Interviewer: Which surface of the polyhydroxyalkanoic acid system protein from Planctomycetia does this nanobody cover?

The target sequence is: MPGFLTAVDHSLGQAEAQARVSTFLDQVQKQYQDMVSSWSGEWEENELNFELIAMNMKVTGVLEVTEDAVLVGGKIPFAMMMFKGRMENTMREELRKLLA

The starting nanobody, numbered sequentially along its chain, is: QVQLVESGGGSVQAGGSLRLSCAASGVTDDIIIMGWFRQAPGKQREFVAAIIVDDGSTYYADSVKGRFTITRDNAKNTMYLQMDSLKPEDTAVYYCNALVADPNGNLYKYWGQGTQVTVSS

The two are predicted to dock like this:
């Protein structure tokens, strides 16, 4: 099963970083509606277990917010392997902007 | 049940090196990602490094880039962390962790018990 991972350092502390991430995720389906048809996630403390549907395929993952980093990792369908790098880069750049 | 056991911790003077190992046993599902975190006294756990099992891609916290190297032996389900140019700030309990997928696609995190690394000046 193909995996993906993005990790972005920050200096905000966990509480501020998690608040920013949560606010962004409330809008992620609308902002990326051309690629993401559905989104769901459930927070458990500083971890978000999520599922999204992109290109009619399911991506599942865990997002973790720590005092000094946000990590997003999970699995993608094999059919999406050609887009893995672009997905990771997009997530990384969005997180860098969000956590700056 | 997946079990993760760290080894290789110890004491070393600043500038020295240590190699940590994390052995996974009881694995009946797919390990997707393995990683290292650390926790110093009085601080929250922080990310150190991670490796994606299927393609070997690696990720590092800025604080360890260029000094630490994560690798994995697929045949042994064992992950390693080579730690070079150690600093007193690297003193912490180091935990390995794994993200595992079951056949239905559910994701589970497993943590080791930790191994102490102490770097003295």
């Amino acid at each position: 099963m193909p995996g993906f991972l993005t990790a972005v350092d920050h200096s905000l502390g966990q509480a501020e970083a998690q608040a920013r991430v949560s606010t962004f995720l409330d809008q992620v389906q609308k902002q990326y509606q051309d690629m993401v048809s559905s989104w769901s996630g459930e927070w458990e403390e500083n971890e978000l277990n999520f599922e999204l549907i992109a290109m009619n395929m399911k991506v599942t993952g865990v997002l973790e917010v720590t005092e000094d980093a946000v990590l997003v990792g999970g699995k993608i369908p094999f059919a999406m392997m050609m887009f893995k790098g672009r997905m990771e880069n997009t997530m990384r750049e969005e997180l860098r902007k969000l956590l700056a | 049940q997946v079990q993760l056991v760290e080894s290789g911790g110890g004491s070393v003077q600043a500038g020295g090196s240590l190699r940590l190992s994390c052995a996974a046993s009881g694995v009946t599902d797919d390990i997707i990602i393995m990683g290292w975190f650390r926790q110093a006294p009085g601080k929250q756990r922080e990310f150190v490094a991670a490796i994606i099992v299927d393609d070997g891609s690696t990720y590092y916290a800025d604080s360890v880039k260029g000094r630490f190297t994560i690798t994995r032996d697929n045949a042994k389900n064992t992950m390693y962390l080579q730690m070079d140019s150690l600093k007193p700030e690297d003193t912490a309990v180091y935990y390995c962790n794994a993200l595992v997928a079951d056949p239905n696609g559910n994701l589970y995190k497993y943590w080791g018990q930790g191994t102490q690394v102490t770097v003295s000046s």

Designer: Mostly a face of strands, where the target's L5, V62 and L71 lie among glycines, with charged residues such as K75 and K84 around them. Every structure here, and every verdict on whether binding rises, falls or holds, comes from computation, not measurement. Each step modifies the template, the best design so far.

Interviewer: What happens with I32W in CDR1 and I52Y in CDR2?

Designer: I32 grazes the target's M1, G3 and G74, while I52 rests on G3, F4 and L5. The pair ranks far worse, with no reliable binding pose. Either ring may be too large to fit against the strands.

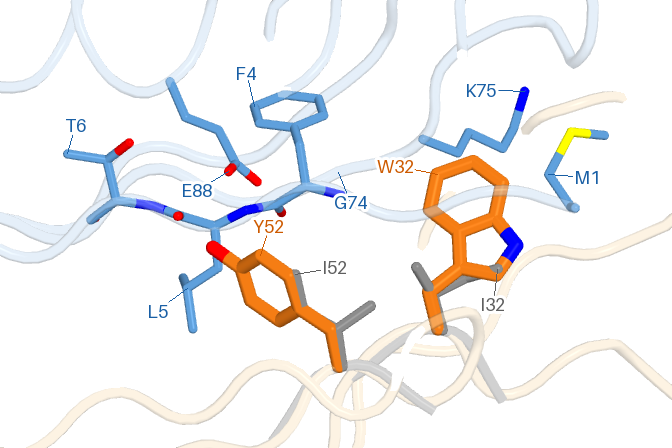
I32W and I52Y are laid onto the earlier pose near the target's M1, F4, L5 and G74, with old side chains gray, new ones orange and target residues blue. The close-ups each come from a single predicted structure, whose polar contacts are dashed; a bond that most other predictions lack is treated as absent in the text.

Interviewer: And Y59H, in CDR2?

Designer: Y59 lies against the target's L5 and hydrogen-bonds to its backbone and to E88. Predicted affinity increases, so this becomes the template. Histidine keeps both L5 contacts but drops the E88 bond, and the binder's Q44 loses the target's E67. Those losses don't explain a gain, though the smaller ring may fit more comfortably.

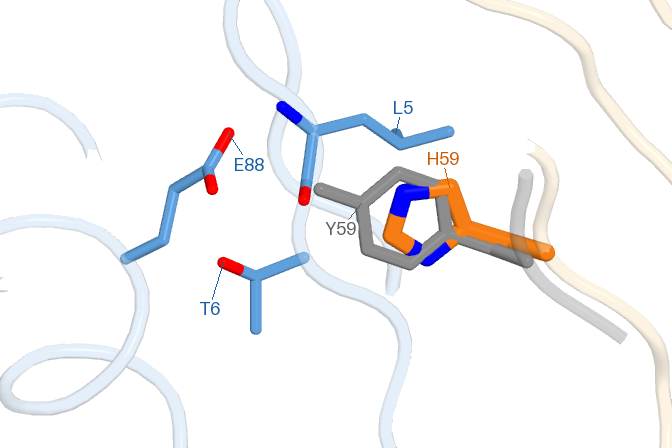
Y59H is shown with the target's L5, T6 and E88.

Interviewer: What about D30F in CDR1 with L107R in CDR3?

Designer: D30 only brushes the target's M1, whereas L107 covers T60, G61, V62 and K75. The variant ranks much worse and cannot be placed with confidence. Arginine would bring positive charge beside the target's K75, a plausible problem, but D30F may contribute.

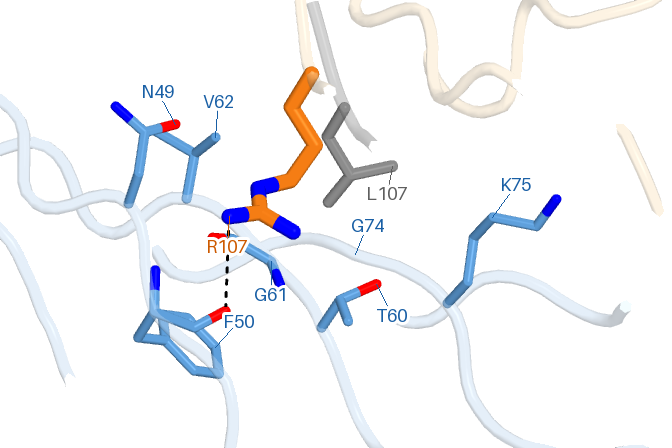
L107R is shown with the target's T60, G61, V62 and K75.

Interviewer: Suppose CDR2 takes D54N and D55I.

Designer: D54 touches the target's P2 and hydrogen-bonds to the G3 backbone, and D55 forms a salt bridge with K84. The replacements are predicted to weaken binding greatly, leaving no dependable pose. Removing both negative charges probably deprives the target's K84 of a partner.

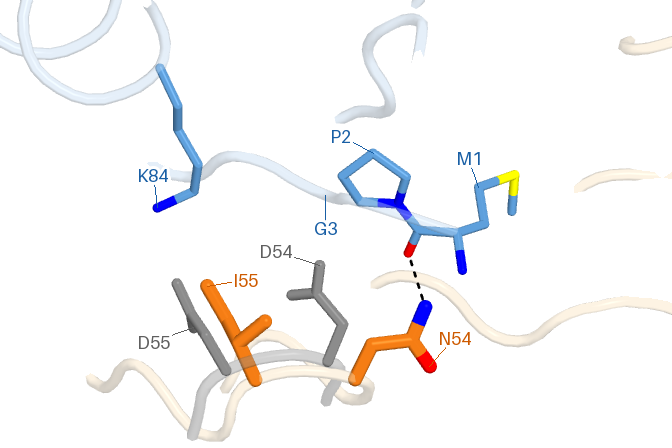
D54N and D55I are shown with the target's P2, G3 and K84.

Interviewer: How do I52R and D55L fare?

Designer: They replace the isoleucine on the target's G3, F4 and L5 and the aspartate paired with K84. Predicted affinity decreases sharply. R52 still meets F4 and L5 and makes a salt bridge with E88, but it sits near the positive K84, which L55 hardly reaches. Swapping attraction for repulsion there likely outweighs the new bridge.

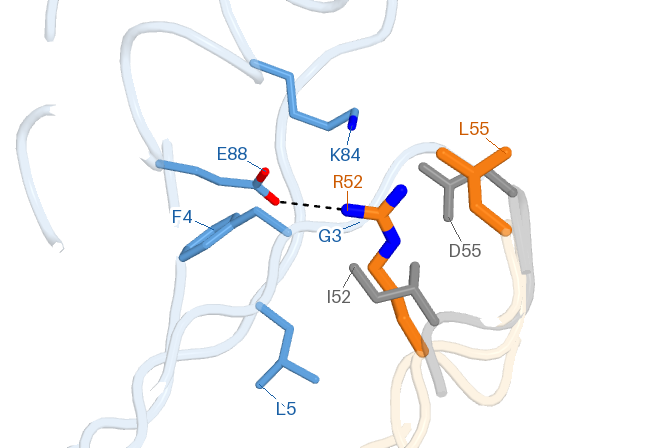
I52R and D55L are shown with the target's F4, L5, K84 and E88.

Interviewer: Next comes H59W, with N104Q in CDR3.

Designer: H59 touches the target's L5 and bonds to its backbone, while N104 skims K58. This ranks worse. W59 lies on L5 and A7 without the backbone hydrogen bond, and Q104 makes no lasting contact. That missing bond may matter, since tyrosine and histidine both make it, but the two replacements aren't separated.

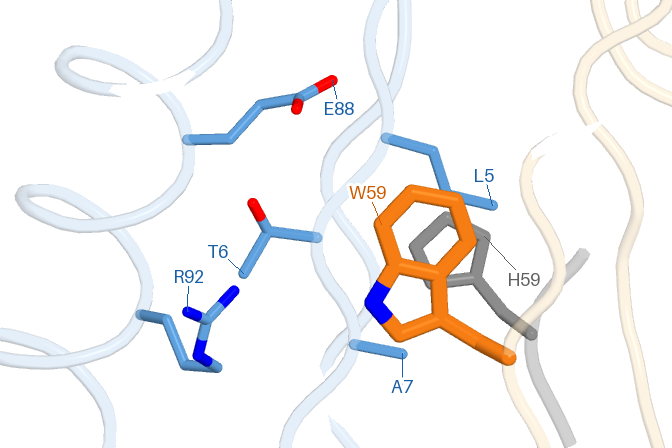
H59W is shown with the target's L5, T6 and A7.

Interviewer: What do I52W and D54M do?

Designer: I52 sits on the target's G3, F4 and L5, and D54 meets P2 and the G3 backbone. The result ranks far worse, with no trustworthy pose. Tryptophan may crowd the strand, and methionine's side chain cannot reproduce aspartate's hydrogen bonding.

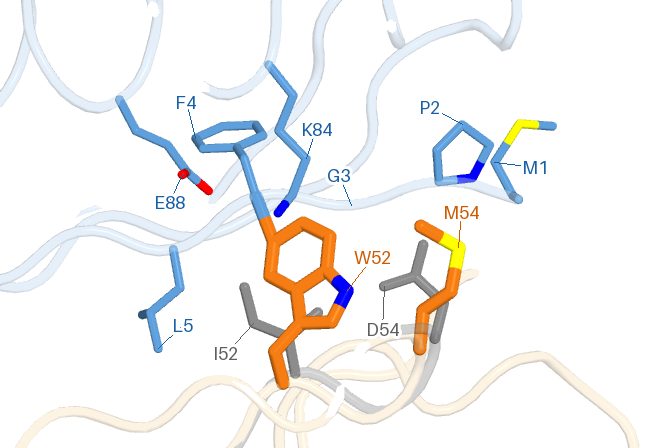
I52W and D54M are shown with the target's P2, G3, F4 and L5.

Interviewer: And I52N together with A101D in CDR3?

Designer: I52 has that same seat on the target's G3, F4 and L5, and A101 touches K75. Predicted affinity increases, and both replacements enter the template. N52 stays on L5 and hydrogen-bonds to the G3 backbone, while D101 adds a salt bridge to its K75 contact. Either polar interaction could account for the gain.

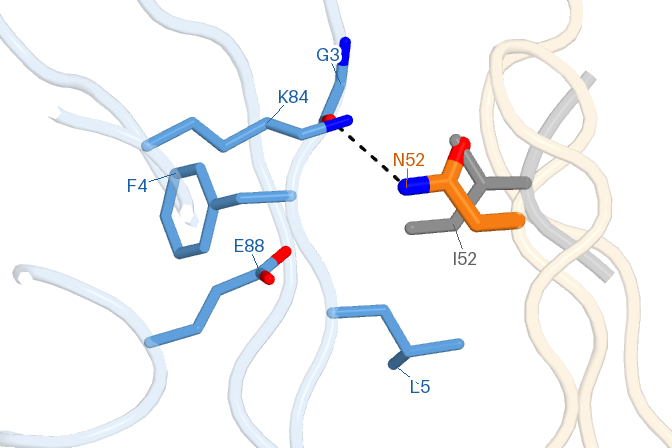
I52N is shown with the target's G3, F4 and L5.

Interviewer: What follows from A50R in CDR2 and L99A in CDR3?

Designer: A50 only just reaches the target's L5 and L71, and L99 leans on V62. Together they are predicted to weaken binding severely, and no convincing pose emerges. Arginine would push a long, charged side chain toward two leucines, while alanine would give up hydrophobic cover on V62. Both could hurt.

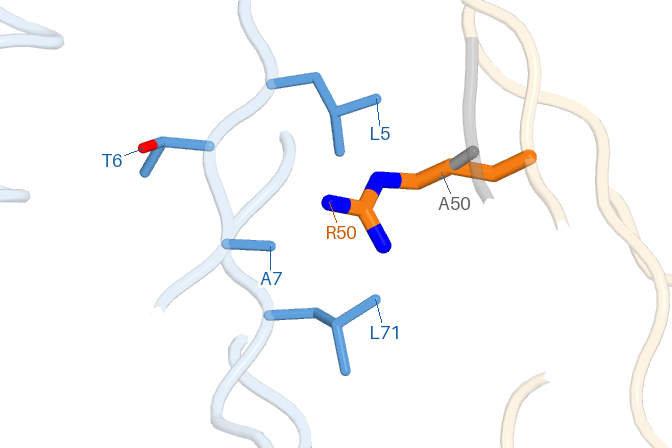
A50R is shown with the target's L5, A7 and L71.

Interviewer: How about A50F with G105E in CDR3?

Designer: A50 lightly touches the target's two leucines, and the backbone of G105 hydrogen-bonds to K75. This ranks much worse. F50 presses on L5 and L71, and E105 pairs with the target's K58, but the bond to K75 is gone and the binder's N52 leaves L5. The new contacts seem to displace more useful ones.

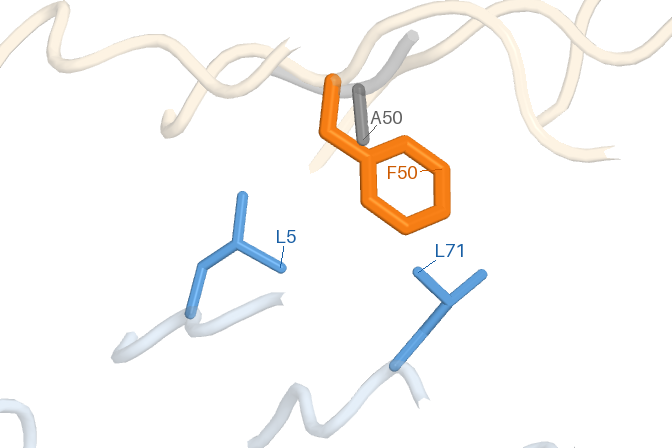
A50F is shown with the target's L5 and L71.

Interviewer: Then consider I32Y and L99F.

Designer: I32 now rests on the target's G74, and L99 on V62. Predicted affinity decreases steeply. Y32 extends across G74 and K75, F99 stays on V62, and the binder's G105 loses its backbone bond to K75. The extra bulk may disturb how CDR3 settles.

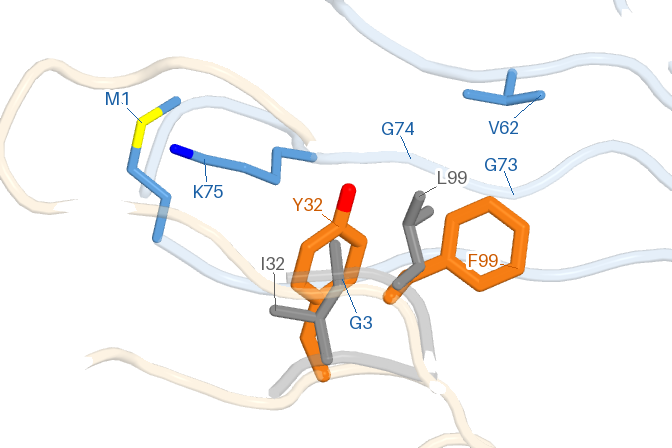
I32Y and L99F are shown with the target's V62, G74 and K75.

Interviewer: What does A50F do alone?

Designer: The alanine again has only marginal contact with the target's L5 and L71. The variant ranks worse, though less drastically than with G105E. F50 contacts both leucines, and the binder's N52 again comes off L5. Phenylalanine is therefore unfavorable by itself, perhaps because it wedges its neighbor away from the strand.

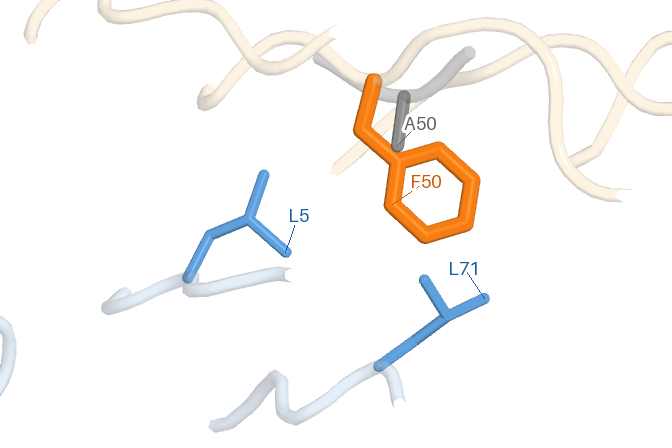
A50F is shown beside the target's L5 and L71.

Interviewer: What about N97L and L107Y, both in CDR3?

Designer: N97 is just within reach of the target's E64, and L107 spans T60, G61, V62 and K75. The pair ranks far worse. L97 has no stable contact. Y107 hydrogen-bonds to T60 and the K75 backbone, yet the binder's G105 loses its bond to K75 and its F37 leaves the target's E64. The loop may be shifting to accommodate one replacement or both.

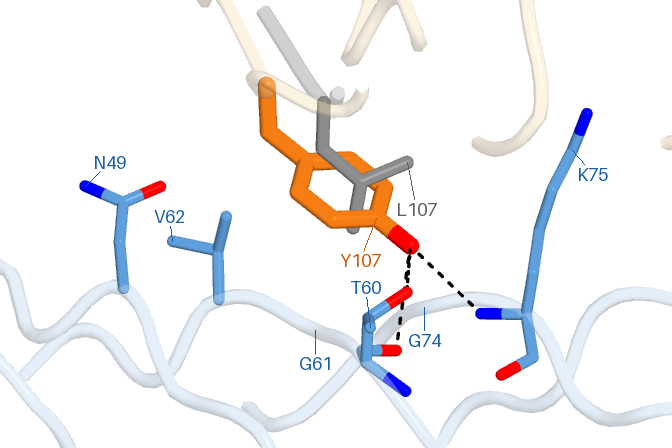
L107Y is shown with the target's T60, V62, G74 and K75.

Interviewer: And N52L with K109Y in CDR3?

Designer: N52 touches the target's L5 and bonds to the G3 backbone. K109 forms salt bridges with the target's E47 and E64. The change is predicted to strengthen binding, and both replacements carry forward. L52 covers G3, F4 and L5, the binder's D54 regains its bond to G3, and Y109 rests on V62. Better hydrophobic packing may more than repay the lost bridges, though neither replacement can be credited alone.

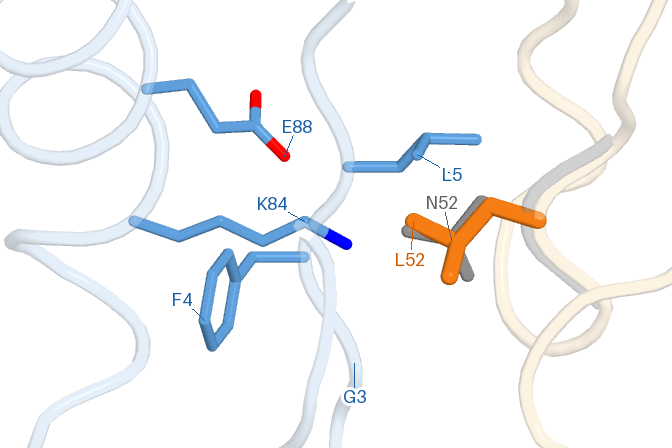
N52L is shown with the target's G3, F4 and L5.

Interviewer: How does L52Y compare?

Designer: L52 lies across the target's G3, F4 and L5. Tyrosine ranks far worse and yields no credible pose. This single replacement suggests a size limit: isoleucine, asparagine and leucine all appear in templates, whereas every variant with tyrosine, tryptophan or arginine here ranks much lower.

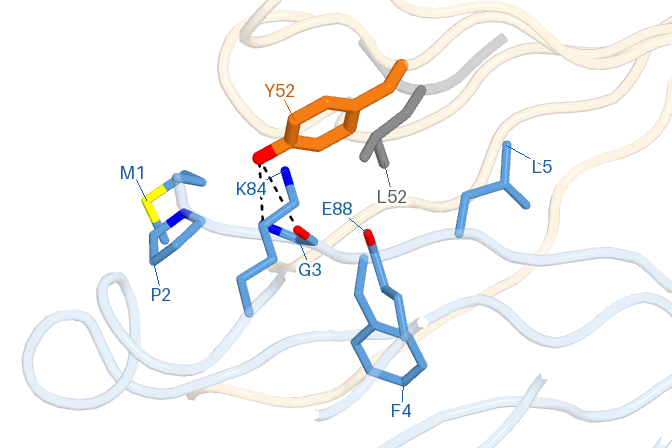
L52Y is shown with the target's G3, F4, L5 and K84.

Interviewer: What happens with I33Q in CDR1 and D54A?

Designer: I33 contacts the target's L5 and G73. D54 bonds to the G3 backbone and forms a salt bridge with K84. Predicted affinity decreases. Q33 keeps only L5, and A54 has no persistent contact. The cost could come from thinner hydrophobic cover, the lost polar anchor, or both.

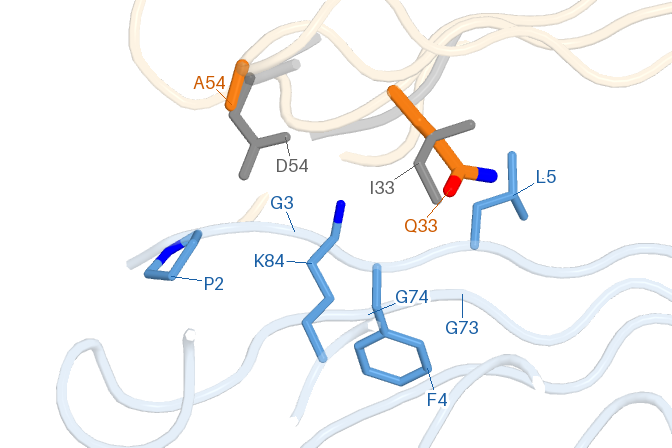
I33Q and D54A are shown with the target's G3, L5, G73 and K84.

Interviewer: And L107Y by itself?

Designer: L107 still covers the target's T60, G61, V62 and K75. The replacement is predicted to weaken binding. Y107 again bonds to T60 and the K75 backbone, while the binder's G105 and F37 again lose the target's K75 and E64, respectively. Tyrosine alone is enough to cause those losses, and its added hydrogen bonds apparently don't compensate.

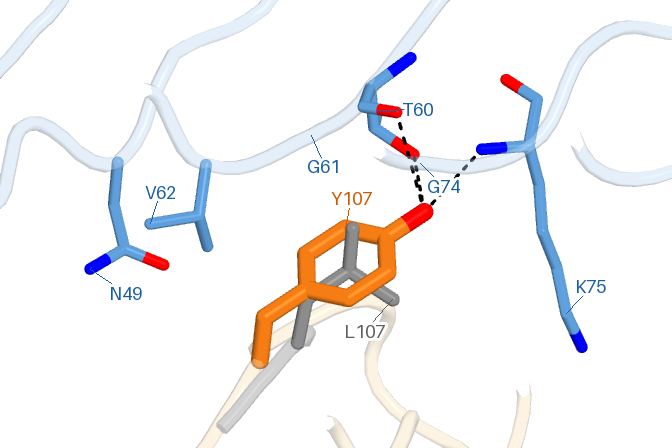
L107Y is shown beside the target's T60, G61, V62 and K75.

Interviewer: Which design comes out best overall?

Designer: The template carrying I52L, Y59H, A101D and K109Y. It ranks far better than the start, with a confidently predicted interface.

Its sequence is: QVQLVESGGGSVQAGGSLRLSCAASGVTDDIIIMGWFRQAPGKQREFVAAILVDDGSTHYADSVKGRFTITRDNAKNTMYLQMDSLKPEDTAVYYCNALVDDPNGNLYYYWGQGTQVTVSS

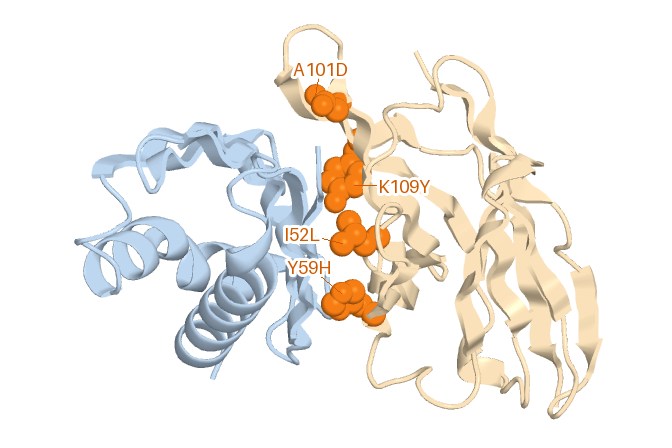
The final complex is shown with the target pale blue, the binder pale orange and side chains that differ from the start as orange spheres.

Interviewer: So what does this target want from a binder?

Designer: The predictions favor moderately sized hydrophobic side chains on the strands. The binder's I33 and L52 cover the target's L5 region, while its L99 and L107, joined by the aromatic Y109, cover V62. Framework residues F37 and F47 extend the interface over the target's E64, A7 and L71. At binder position 59, histidine is preferred, keeping a hydrogen bond to the target's L5 backbone.

Around that core, the favored designs place acids against the target's lysines, D54 and D55 at K84 and D101 at K75, and preserve the backbone bond from the binder's G105 to K75. Those preferences rest on paired replacements, so each residue's share is uncertain.

The clearest thing to avoid is an aromatic ring at binder position 50, 52 or 107, where single replacements lower predicted affinity. Variants with arginine at those positions, or without the CDR2 acids, also rank worse, though always with two replacements at once. On this surface, the predictions favor a close fit that preserves neighboring contacts over a larger side chain that adds its own.